# Reshaping a minibinder against Cas1

A phenylalanine projects from a helix of bacterial Cas1, next to alanines and leucines that form a greasy stretch of surface. This CRISPR-associated endonuclease was the target for a 79-residue helical minibinder. Every structure described here, and every gain, loss or tie, was estimated by computation rather than measured.

Target sequence: MKDLKKNRPEQKDDLDDFISGMEDMKAQLEALDGKLNDMRGKIMGLEGMASRNYFAALSFLLPDKWKFNGRSRNPAKDEFNCLLNYGYGVLYSRVEKACIIAGLDPYVGFNHTDDYNKKSFVFDLIEMYRIHIDRTIFNLFSKKQVMESFFDEIPNGMTLNKEGKAVLIQAVNETFDKEISYRGRNIKIGNTIQFDCHRIANSLIGK

Starting binder sequence: SIEERKRSLVRRAVKAVFDFFRGIISEDEAKQLAEPYIQELRNLGYVDLADKIQKALDEPQNKQKNLILLTAIHIVVLF

Here is the predicted structure of the unmutated complex.
């Protein structure tokens, strides 16, 4: 268990209870991951491979001018990765807010090492929702709504510019406003994140 | 619904092929597991999907190519 208390000053007196609580939260997250890990995780779990085959299949489905080679982050090497990087950042902000509203600490994780690239609870949770970003971006390409003017060249790669960001934000918002069946009710996709955070928080209390 | 049944059939058939490619089950086991799902896809009119899955089972020498193709089919069905 990583030291999850570095940014939480009010918990230094009872570290063993805190670590035990983190192991309980890990078990709760793993149980919820079985229910919340539907589309993207089903694809990756079926093939038994890391994300490489998934991104190769996404690239295979794109027109030749937009094909890309794997995931690239810092910097993005292609237009698809420019959109992914920004879109995942937008998703991260939504999940972080949902955690805070639900009373979860967004910066506590169960597989963290304490370094400059801190993993957080939000980073672990976000995996369940990345599919909504992936689908949004893929559909922009399929509808021919991605333009070369969305991107600027930078050293060793490219970045999404203000025009591209505006188009992507609008598309992501439209996706999250769509309704989906969630536990017997039709709710907005964006609201499923908040409900899941409340369910995780409630499960931690009930243990 | 018909879309949920299609998704379920594709998932189950593709799982059998991937389990075979990963060495979890034999070729014969994969064909036996996938056959009813492939046949039901054909009966529902999804003949092209059924044929692509069947081809991946019948052509194990093209494992890497068929891994990508089946993953792409799965993405299209789920997206």
């Amino acid at each position: 268990m990583k030291d999850l208390k570095k940014n939480r000053p009010e918990q230094k007196d009872d570290l063993d209870d805190f670590i035990s609580g983190m192991e309980d939260m890990k078990a709760q997250l793993e149980a919820l991951d079985g229910k919340l890990n539907d589309m993207r995780g089903k694809i990756m779990g079926l093939e038994g491979m890391a994300s490489r085959n998934y991104f190769a299949a996404l690239s295979f489905l794109l027109p030749d001018k937009w094909k890309f080679n794997g995931r690239s982050r810092n910097p993005a090497k292609d237009e698809f990765n420019c959109l992914l990087n920004y879109g995942y950042g937008v998703l991260y902000s939504r999940v972080e807010k949902a955690c805070i509203i639900a009373g979860l600490d967004p910066y506590v994780g169960f597989n963290h090492t304490d370094d400059y690239n801190k993993k957080s609870f939000v980073f672990d949770l976000i995996e369940m929702y990345r599919i909504h970003i992936d689908r949004t971006i893929f559909n922009l390409f399929s509808k021919k709504q991605v333009m070369e003017s969305f991107f600027d060249e930078i050293p060793n790669g490219m970045t999404l510019n203000k025009e591209g960001k505006a188009v992507l934000i609008q598309a992501v918002n439209e996706t999250f406003d769509k309704e989906i069946s969630y536990r017997g009710r039709n709710i907005k996709i964006g609201n499923t994140i908040q409900f899941d955070c409340h369910r995780i928080a409630n499960s931690l209390i009930g243990k | 619904s018909i879309e949920e049944r299609k998704r379920s059939l594709v998932r189950r058939a593709v799982k059998a092929v991937f389990d075979f490619f990963r060495g979890i089950i034999s070729e014969d086991e994969a064909k036996q597991l996938a056959e009813p799902y492939i046949q039901e896809l054909r009966n529902l009119g999804y003949v092209d999907l059924a044929d692509k899955i069947q081809k991946a089972l019948d052509e194990p020498q093209n494992k890497q190519k068929n891994l990508i193709l089946l993953t792409a089919i799965h993405i299209v069905v789920l997206f």

In the starting model, the binder's fourth helix lay along the target's Ala56, Ala57, Phe60 and Leu61. The binder ended in Phe79, which sat among the target's Leu58, Ile131, Asp134, Arg135 and Phe138. Its first helix met the target around Lys42, Leu46 and Glu47.

Each variant was made from the baseline, meaning the best design so far, and compared with it. All replacements were in the binder.

## L49K/I53L

The L49K/I53L variant was a poorer predicted binder than the starting design. Both positions lay in the binder's third helix, and neither had made steady contact with Cas1. The variant could not be placed reliably on the target, a result the old contacts did not explain. Adding a charge or moving a side-chain branch may have disturbed the binder's own packing. The baseline was unchanged.

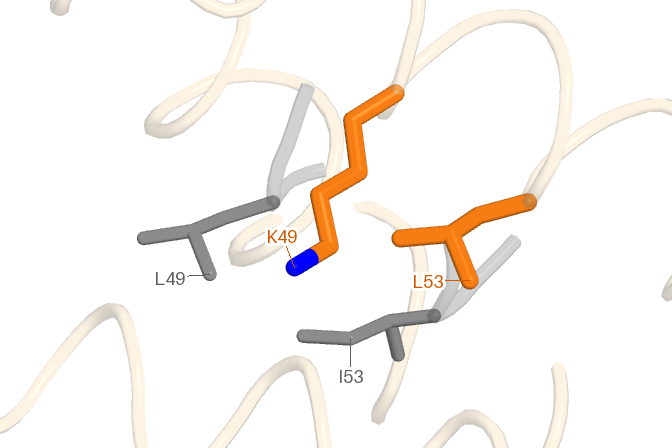
L49K/I53L laid onto the earlier pose, with old side chains gray and new ones orange; target residues, blue in these close-ups, are too distant to appear here. Only one of the repeated predictions is pictured each time, with dashes for its possible hydrogen bonds; a bond that most other predictions lack is treated as absent in the text.

## R22E/L69F/V76L/F79I

With R22E/L69F/V76L/F79I, the binder was less likely to bind, by the model. Its Arg22 had hydrogen-bonded to the target backbone at Gly45 and Leu46 and rested against Glu47. Glutamate could not donate those bonds and would bring a negative charge toward another. The binder's Leu69 and Val76, which had touched the target's Phe60 and Leu61 respectively, both grew larger, while Phe79 lost its ring. No dependable pose emerged, and any of the four replacements could have contributed. None was kept.

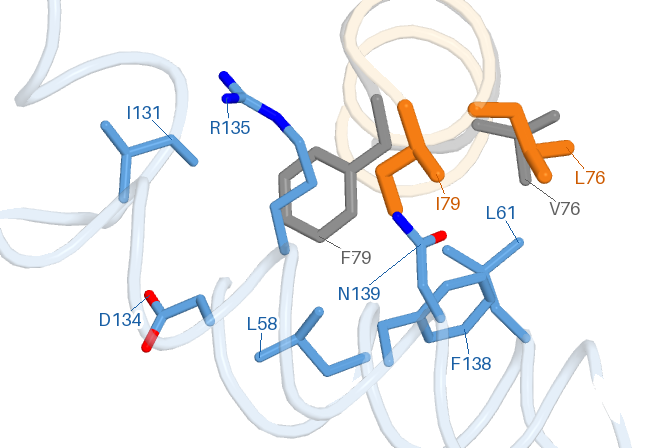
F79I and V76L near the target's Leu58, Leu61, Ile131, Arg135 and Phe138.

## D28E/L49K

D28E/L49K also gave a poorer predicted binder. Neither Asp28 in the binder's second helix nor Leu49 in its third had consistently touched the target, yet the variant's position on Cas1 was uncertain. L49K had now appeared in two unfavorable variants, which cast suspicion on the lysine, but it was never tested alone. The starting design remained the baseline.

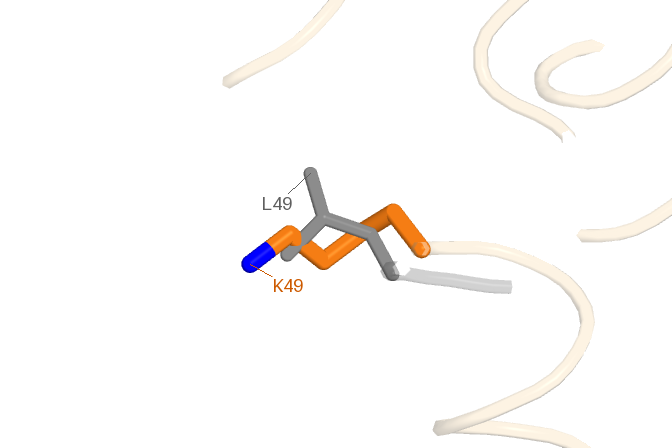
L49K laid onto the earlier pose, with no target residue near enough to draw.

## R22H/A72F

By the model, R22H/A72F made binding less likely. Histidine at binder position 22 was shorter than arginine and may not have reached the target backbone. The binder's Ala72 had fitted against the target's Phe60 and Leu61, where a phenylalanine would need much more room. Lost hydrogen bonds and crowding were both plausible, but the variant had no trustworthy pose to distinguish them. It was discarded.

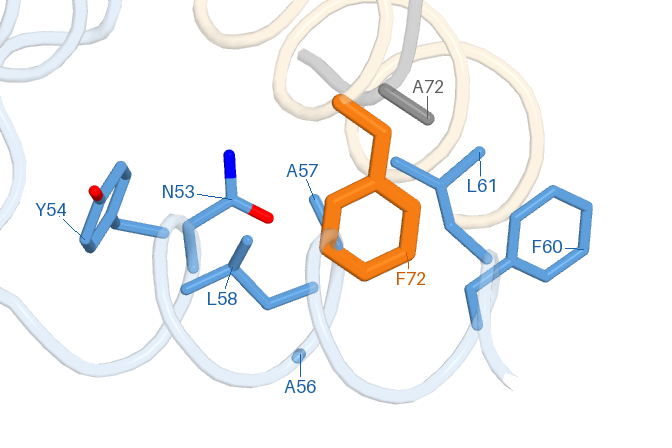
A72F laid onto the earlier pose, beside target residues including Ala57, Phe60 and Leu61.

## F18R/I24K/N43D/L69I

The F18R/I24K/N43D/L69I variant was a better predicted binder. In the binder's first helix, Phe18 had packed against the target's Leu46 and Glu47. Arg18 gave up the leucine contact but stayed against Glu47 and formed a salt bridge with it, pairing opposite charges where a nonpolar ring had been.

The binder's Ile69 only grazed the target's Phe60, against which Leu69 had packed. Binder positions 24, in a loop, and 43, in the second helix, made no steady contact before or after. The salt bridge was an attractive explanation, although no replacement was isolated. All four entered the baseline.

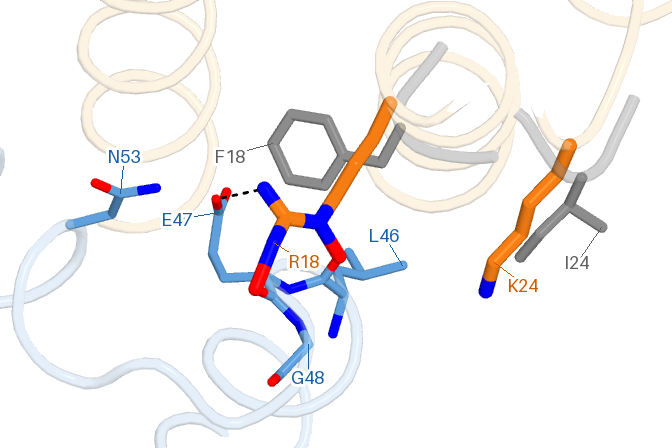
F18R and I24K, with the target's Leu46, Glu47, Gly48 and Asn53.

## Q32K

Q32K left the design about as likely to bind, by the model. Neither glutamine nor lysine at this position in the binder's second helix held a contact with Cas1. Exchanging one long polar side chain for another away from the interface apparently mattered little, and the baseline kept Gln32.

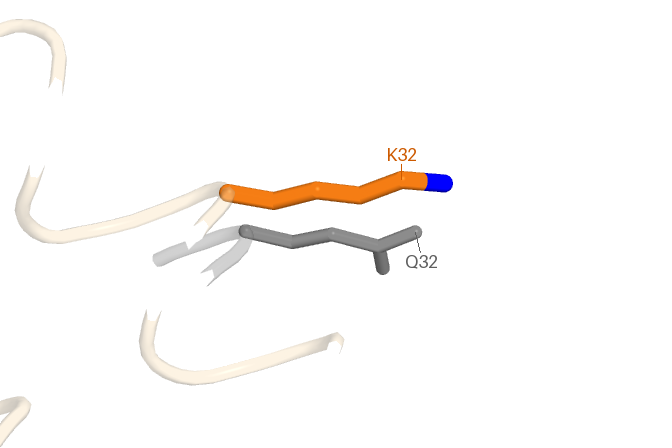
Q32K, with no target residue close enough to be shown.

## R18M/I69N

A poorer predicted binder resulted from R18M/I69N. The binder's uncharged Met18 lost both the salt bridge and the packing that Arg18 had made with the target's Glu47. Its Asn69, like Ile69, only brushed the target's Phe60, but offered a polar group to that ring. Nearby, the binder's Ile68 traded contact with the target's Ala56 for Asn53. The result was consistent with a useful salt bridge in this pose, though the asparagine could also have been responsible. Arg18 and Ile69 stayed.

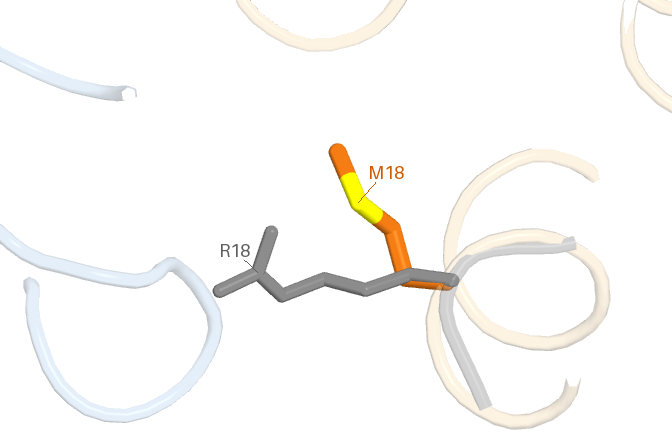
R18M, with the old binder laid onto the new pose and no target residue within drawing range.

## R11M/K15V/L78W/F79Q

R11M/K15V/L78W/F79Q was far less likely to bind, by the model. Replacing the binder's Arg11 removed a positive charge near the target's Lys42, which in principle should have eased repulsion. Its Lys15 had no steady contact in this baseline. At the binder's other end, bulky tryptophan replaced Leu78, which had lain against the target's Met39 and Ile43, and polar glutamine replaced the well-surrounded Phe79. These last two changes seemed the likelier liabilities, but no reliable complex was obtained. The set was dropped.

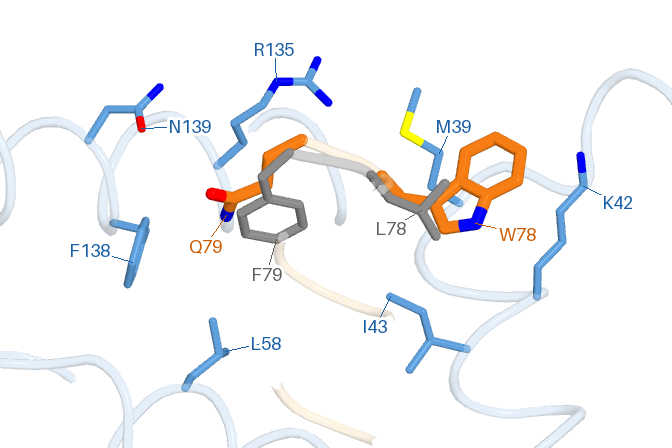
F79Q and L78W laid onto the earlier pose, near the target's Met39, Ile43, Leu58, Arg135 and Phe138.

## F21E

F21E alone produced a much poorer predicted binder. Phe21, in the binder's first helix, had no steady target contact in the baseline, so lost contacts could not explain why the variant lacked a convincing pose. The ring may have supported the binder's fold, or a negative charge may have been unwelcome there. Phe21 was retained.

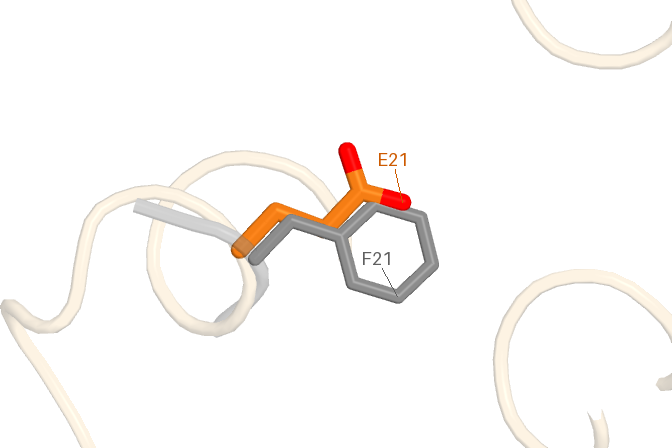
F21E laid onto the earlier pose, with no target residue nearby to draw.

## F79L

With F79L, the model made binding far less likely. The binder's Phe79 had nestled among the target's Leu58, Ile131, Asp134, Arg135 and Phe138, and the leucine variant had no well-defined placement. Because leucine is also hydrophobic, this single replacement suggested that greasiness was not enough. The pocket probably favored the size and flat face of an aromatic ring, which would also fit the earlier variants carrying isoleucine and glutamine. The baseline kept Phe79.

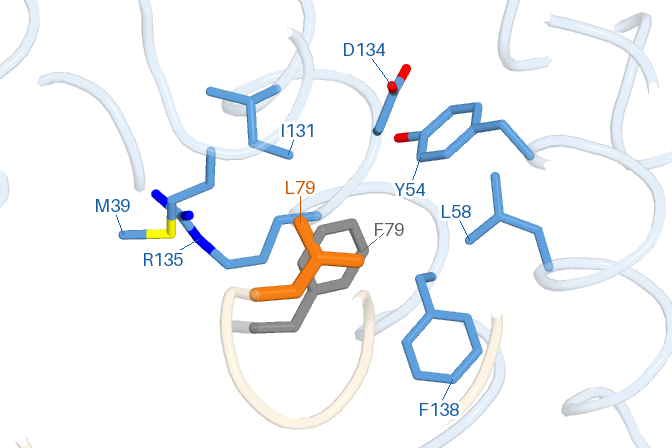
F79L laid onto the earlier pose, among target residues including Leu58, Ile131, Asp134, Arg135 and Phe138.

## V76T

V76T yielded a better predicted binder. Threonine resembles valine in shape, with a hydroxyl in place of one methyl group, and it preserved this fourth-helix position's packing against the target's Leu61. Elsewhere, the binder's His74 gained contact with the target's Gly45 and its Leu78 with Met44, while its Arg18 stopped packing against Glu47. The gain may have come from this resettling, since the local contact did not account for it. Thr76 joined the baseline.

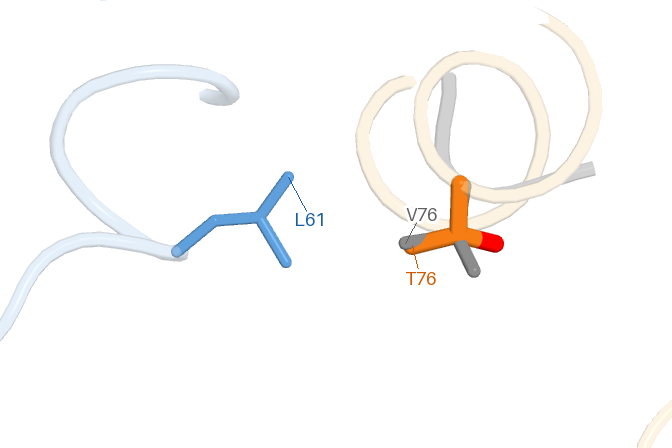
V76T beside the target's Leu61.

## R18Q/I75A/L78G/F79R

The R18Q/I75A/L78G/F79R variant was a much poorer predicted binder. The binder's Arg18, by now resting on the target's Met49, lost its charge. Its Ile75 had fitted among the target's Tyr54, Ala57, Leu58 and Leu61, a space alanine could hardly fill. Glycine removed the side chain with which binder position 78 had met the target's Met44, and Arg79 brought a positive charge toward the target's Arg135. With so much hydrophobic surface gone, the absence of a credible pose was understandable, though no single cause could be assigned. The baseline stood.

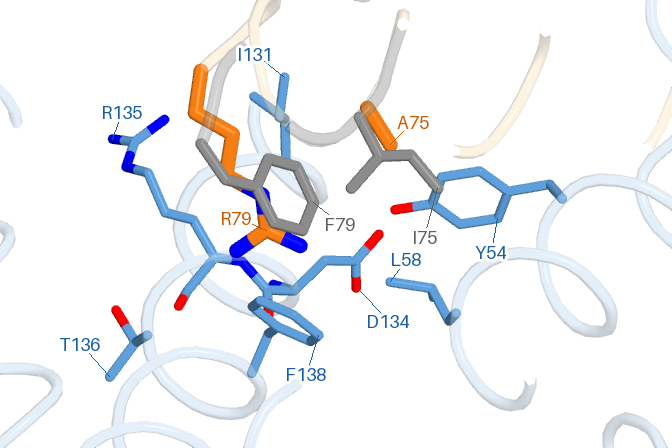
F79R and I75A laid onto the earlier pose, with target residues including Tyr54, Leu58, Ile131, Arg135 and Phe138.

## I53L

By the model, I53L on its own was far less likely to bind. Neither isomer at this third-helix position touched Cas1 steadily. However, the binder's His74 and Leu78 left the target's Gly45 and Met44, respectively, and both moved onto Ile43. This reversal of the contacts gained with V76T suggested that branching at position 53 influenced how the fourth helix was presented. It also meant that L49K need not have caused the loss in the first variant. Ile53 stayed.

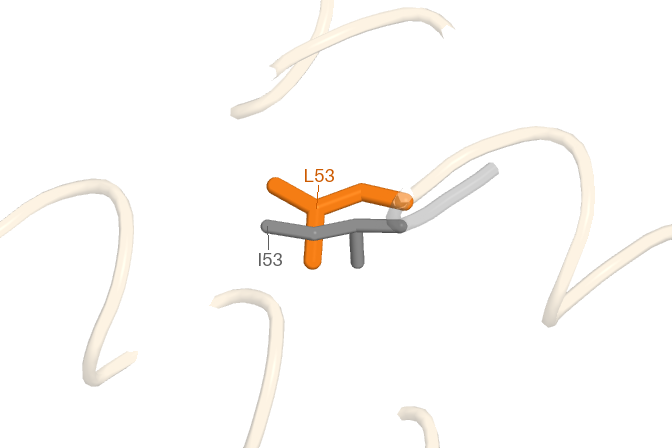
I53L, with no target residue close enough to appear.

## I68V/T71I/I75A/F79M

I68V/T71I/I75A/F79M made a far poorer predicted binder. The binder's Ile68 had covered the target's Ala56 and Ala57, and its Thr71 had touched Leu46, Met49 and Ala57. The first was shortened, and the second became larger and lost its hydroxyl. Ala75 again withdrew bulk from the center of the interface, while flexible methionine replaced the terminal ring. The model found no secure pose. This agreed with the other replacements at positions 75 and 79 without isolating either, and nothing was carried forward.

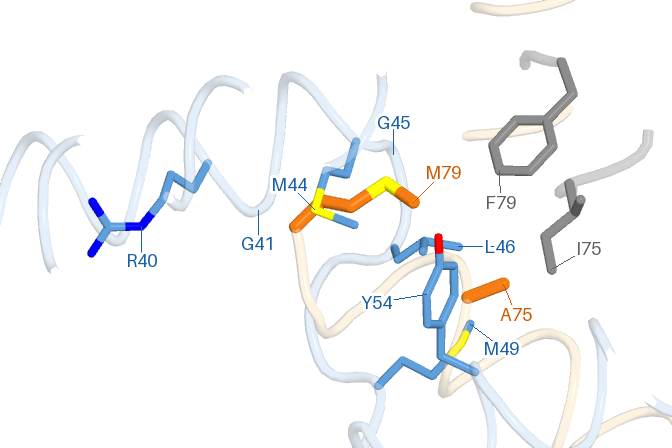
F79M and I75A laid onto the earlier pose, with target residues including Met44, Leu46, Met49 and Tyr54.

## Y37F/N66L

Y37F/N66L was a much better predicted binder. Both replacements made the binder less polar, removing a hydroxyl in the second helix and an amide in the fourth, yet neither position steadily contacted Cas1 before or after.

Instead, the pose shifted. The binder's Lys52 now packed against the target's Phe60 and hydrogen-bonded to the backbone of Leu62, despite approaching the like-charged Lys67. The binder's His74 left the target's Gly45 and Leu46, and its Thr76 left Leu61. Altered packing within the binder may have helped bring its third helix onto the target, but the two replacements could not be judged separately. Both entered the baseline.

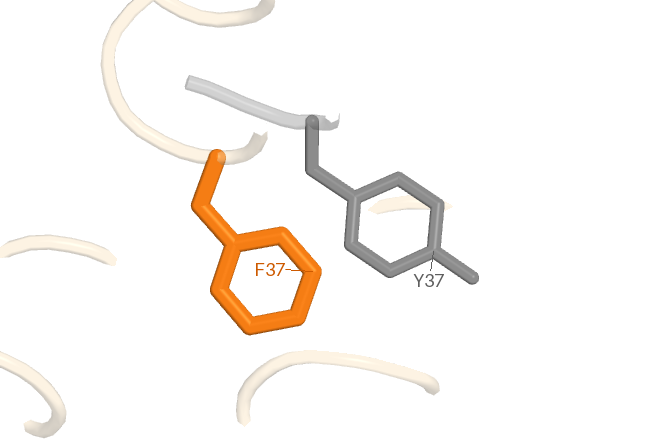
Y37F, with the old binder laid onto the new pose and no target residue near enough to show.

## S1R/E4S/R7K/L78I

The model rated S1R/E4S/R7K/L78I far less likely to bind. Binder positions 1 and 4 remained without steady contacts. The binder's Arg7 had hydrogen-bonded to the target's Asn7 and packed against Asn7 and Pro9, whereas lysine merely skimmed Lys12. The binder's Leu78 had packed against the target's Ile131, but isoleucine made only glancing contact with that residue, Arg8 and Arg135. The pose moved, separating the binder's Ile53 from the target's Leu61. Looser contacts at both ends of the binder probably contributed, and the variant was set aside.

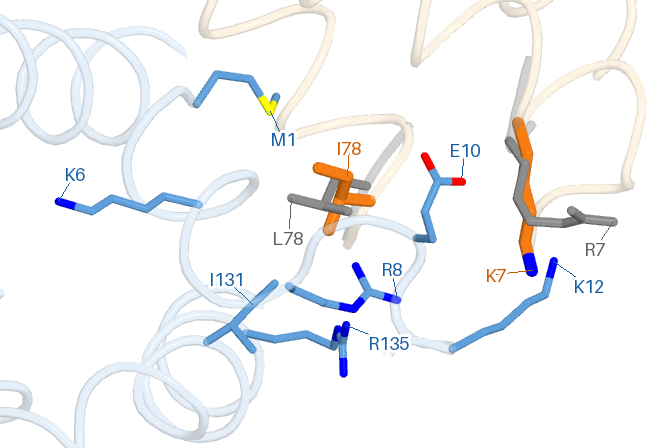
L78I and R7K, with target residues including Lys6, Arg8, Lys12, Ile131 and Arg135.

## A56R

A56R gave a much poorer predicted binder. In the binder's third helix, Arg56 still touched the target's Phe60, as Ala56 had, but the pose shifted. The binder's Lys52 lost its hydrogen bond to the target's Leu62 and moved away from Lys67, and its Ile53 lost contact with Leu61. The long, charged side chain probably kept the helix from lying as close as alanine allowed. Ala56 was kept.

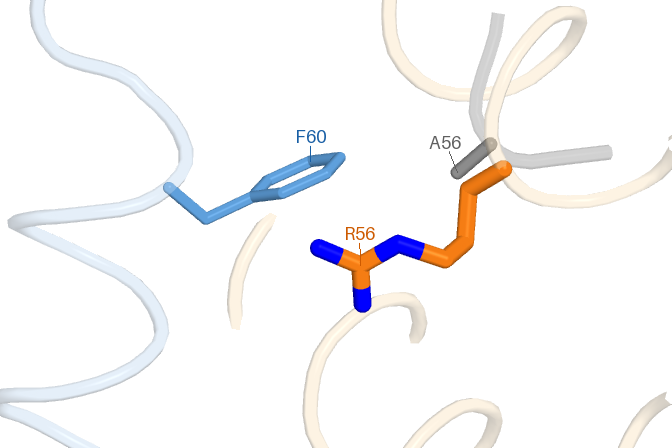
A56R at the target's Phe60, with the old binder laid onto the new pose.

## The final design

The best design was the baseline established by Y37F/N66L, carrying F18R/I24K/Y37F/N43D/N66L/L69I/V76T. It was a far better predicted binder than the starting design, and its interface was modelled with confidence.

Final binder sequence: SIEERKRSLVRRAVKAVRDFFRGKISEDEAKQLAEPFIQELRDLGYVDLADKIQKALDEPQNKQKLLIILTAIHITVLF

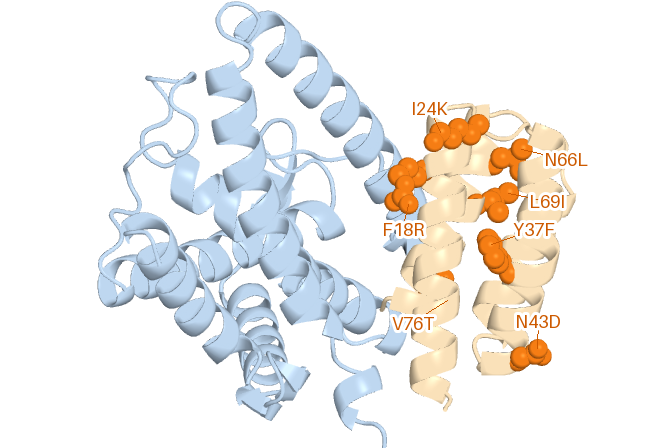
The final complex, with the target pale blue, the binder pale orange and side chains that differ from the start as orange spheres.

## What this target wants from a binder

The predictions favored an aromatic ring at binder position 79, in the pocket lined by the target's Leu58, Ile131, Asp134, Arg135 and Phe138. Even leucine was a poor substitute. The best design also had a bulky aliphatic residue, Ile75, against the target's Tyr54, Ala57, Leu58 and Leu61, and Leu78 against Ile131, although neither position was varied alone.

The target's Phe60 was surrounded by the binder's Lys52, Ile53, Ala56, Ile68 and Ala72. Here the predictions favored isoleucine over leucine at 53, a small side chain at 56 and, less certainly, another at 72. Hydrogen bonds edged this hydrophobic patch, from the binder's Lys52 to the target backbone at Leu61 and Leu62, from its Thr71 and Ile68 backbone to Asn53, and from its Arg7 to Asn7. The binder's Phe21 finally rested on the target's Leu46 and Met49.

The changes to avoid, by these predictions, were shrinking the large hydrophobic anchors, crowding the alanines facing the target's Phe60 and putting an acid at binder position 21. Positions without direct contacts also deserved care, since the favored pairing of Phe37 and Leu66 changed how the binder sat without either residue steadily touching Cas1.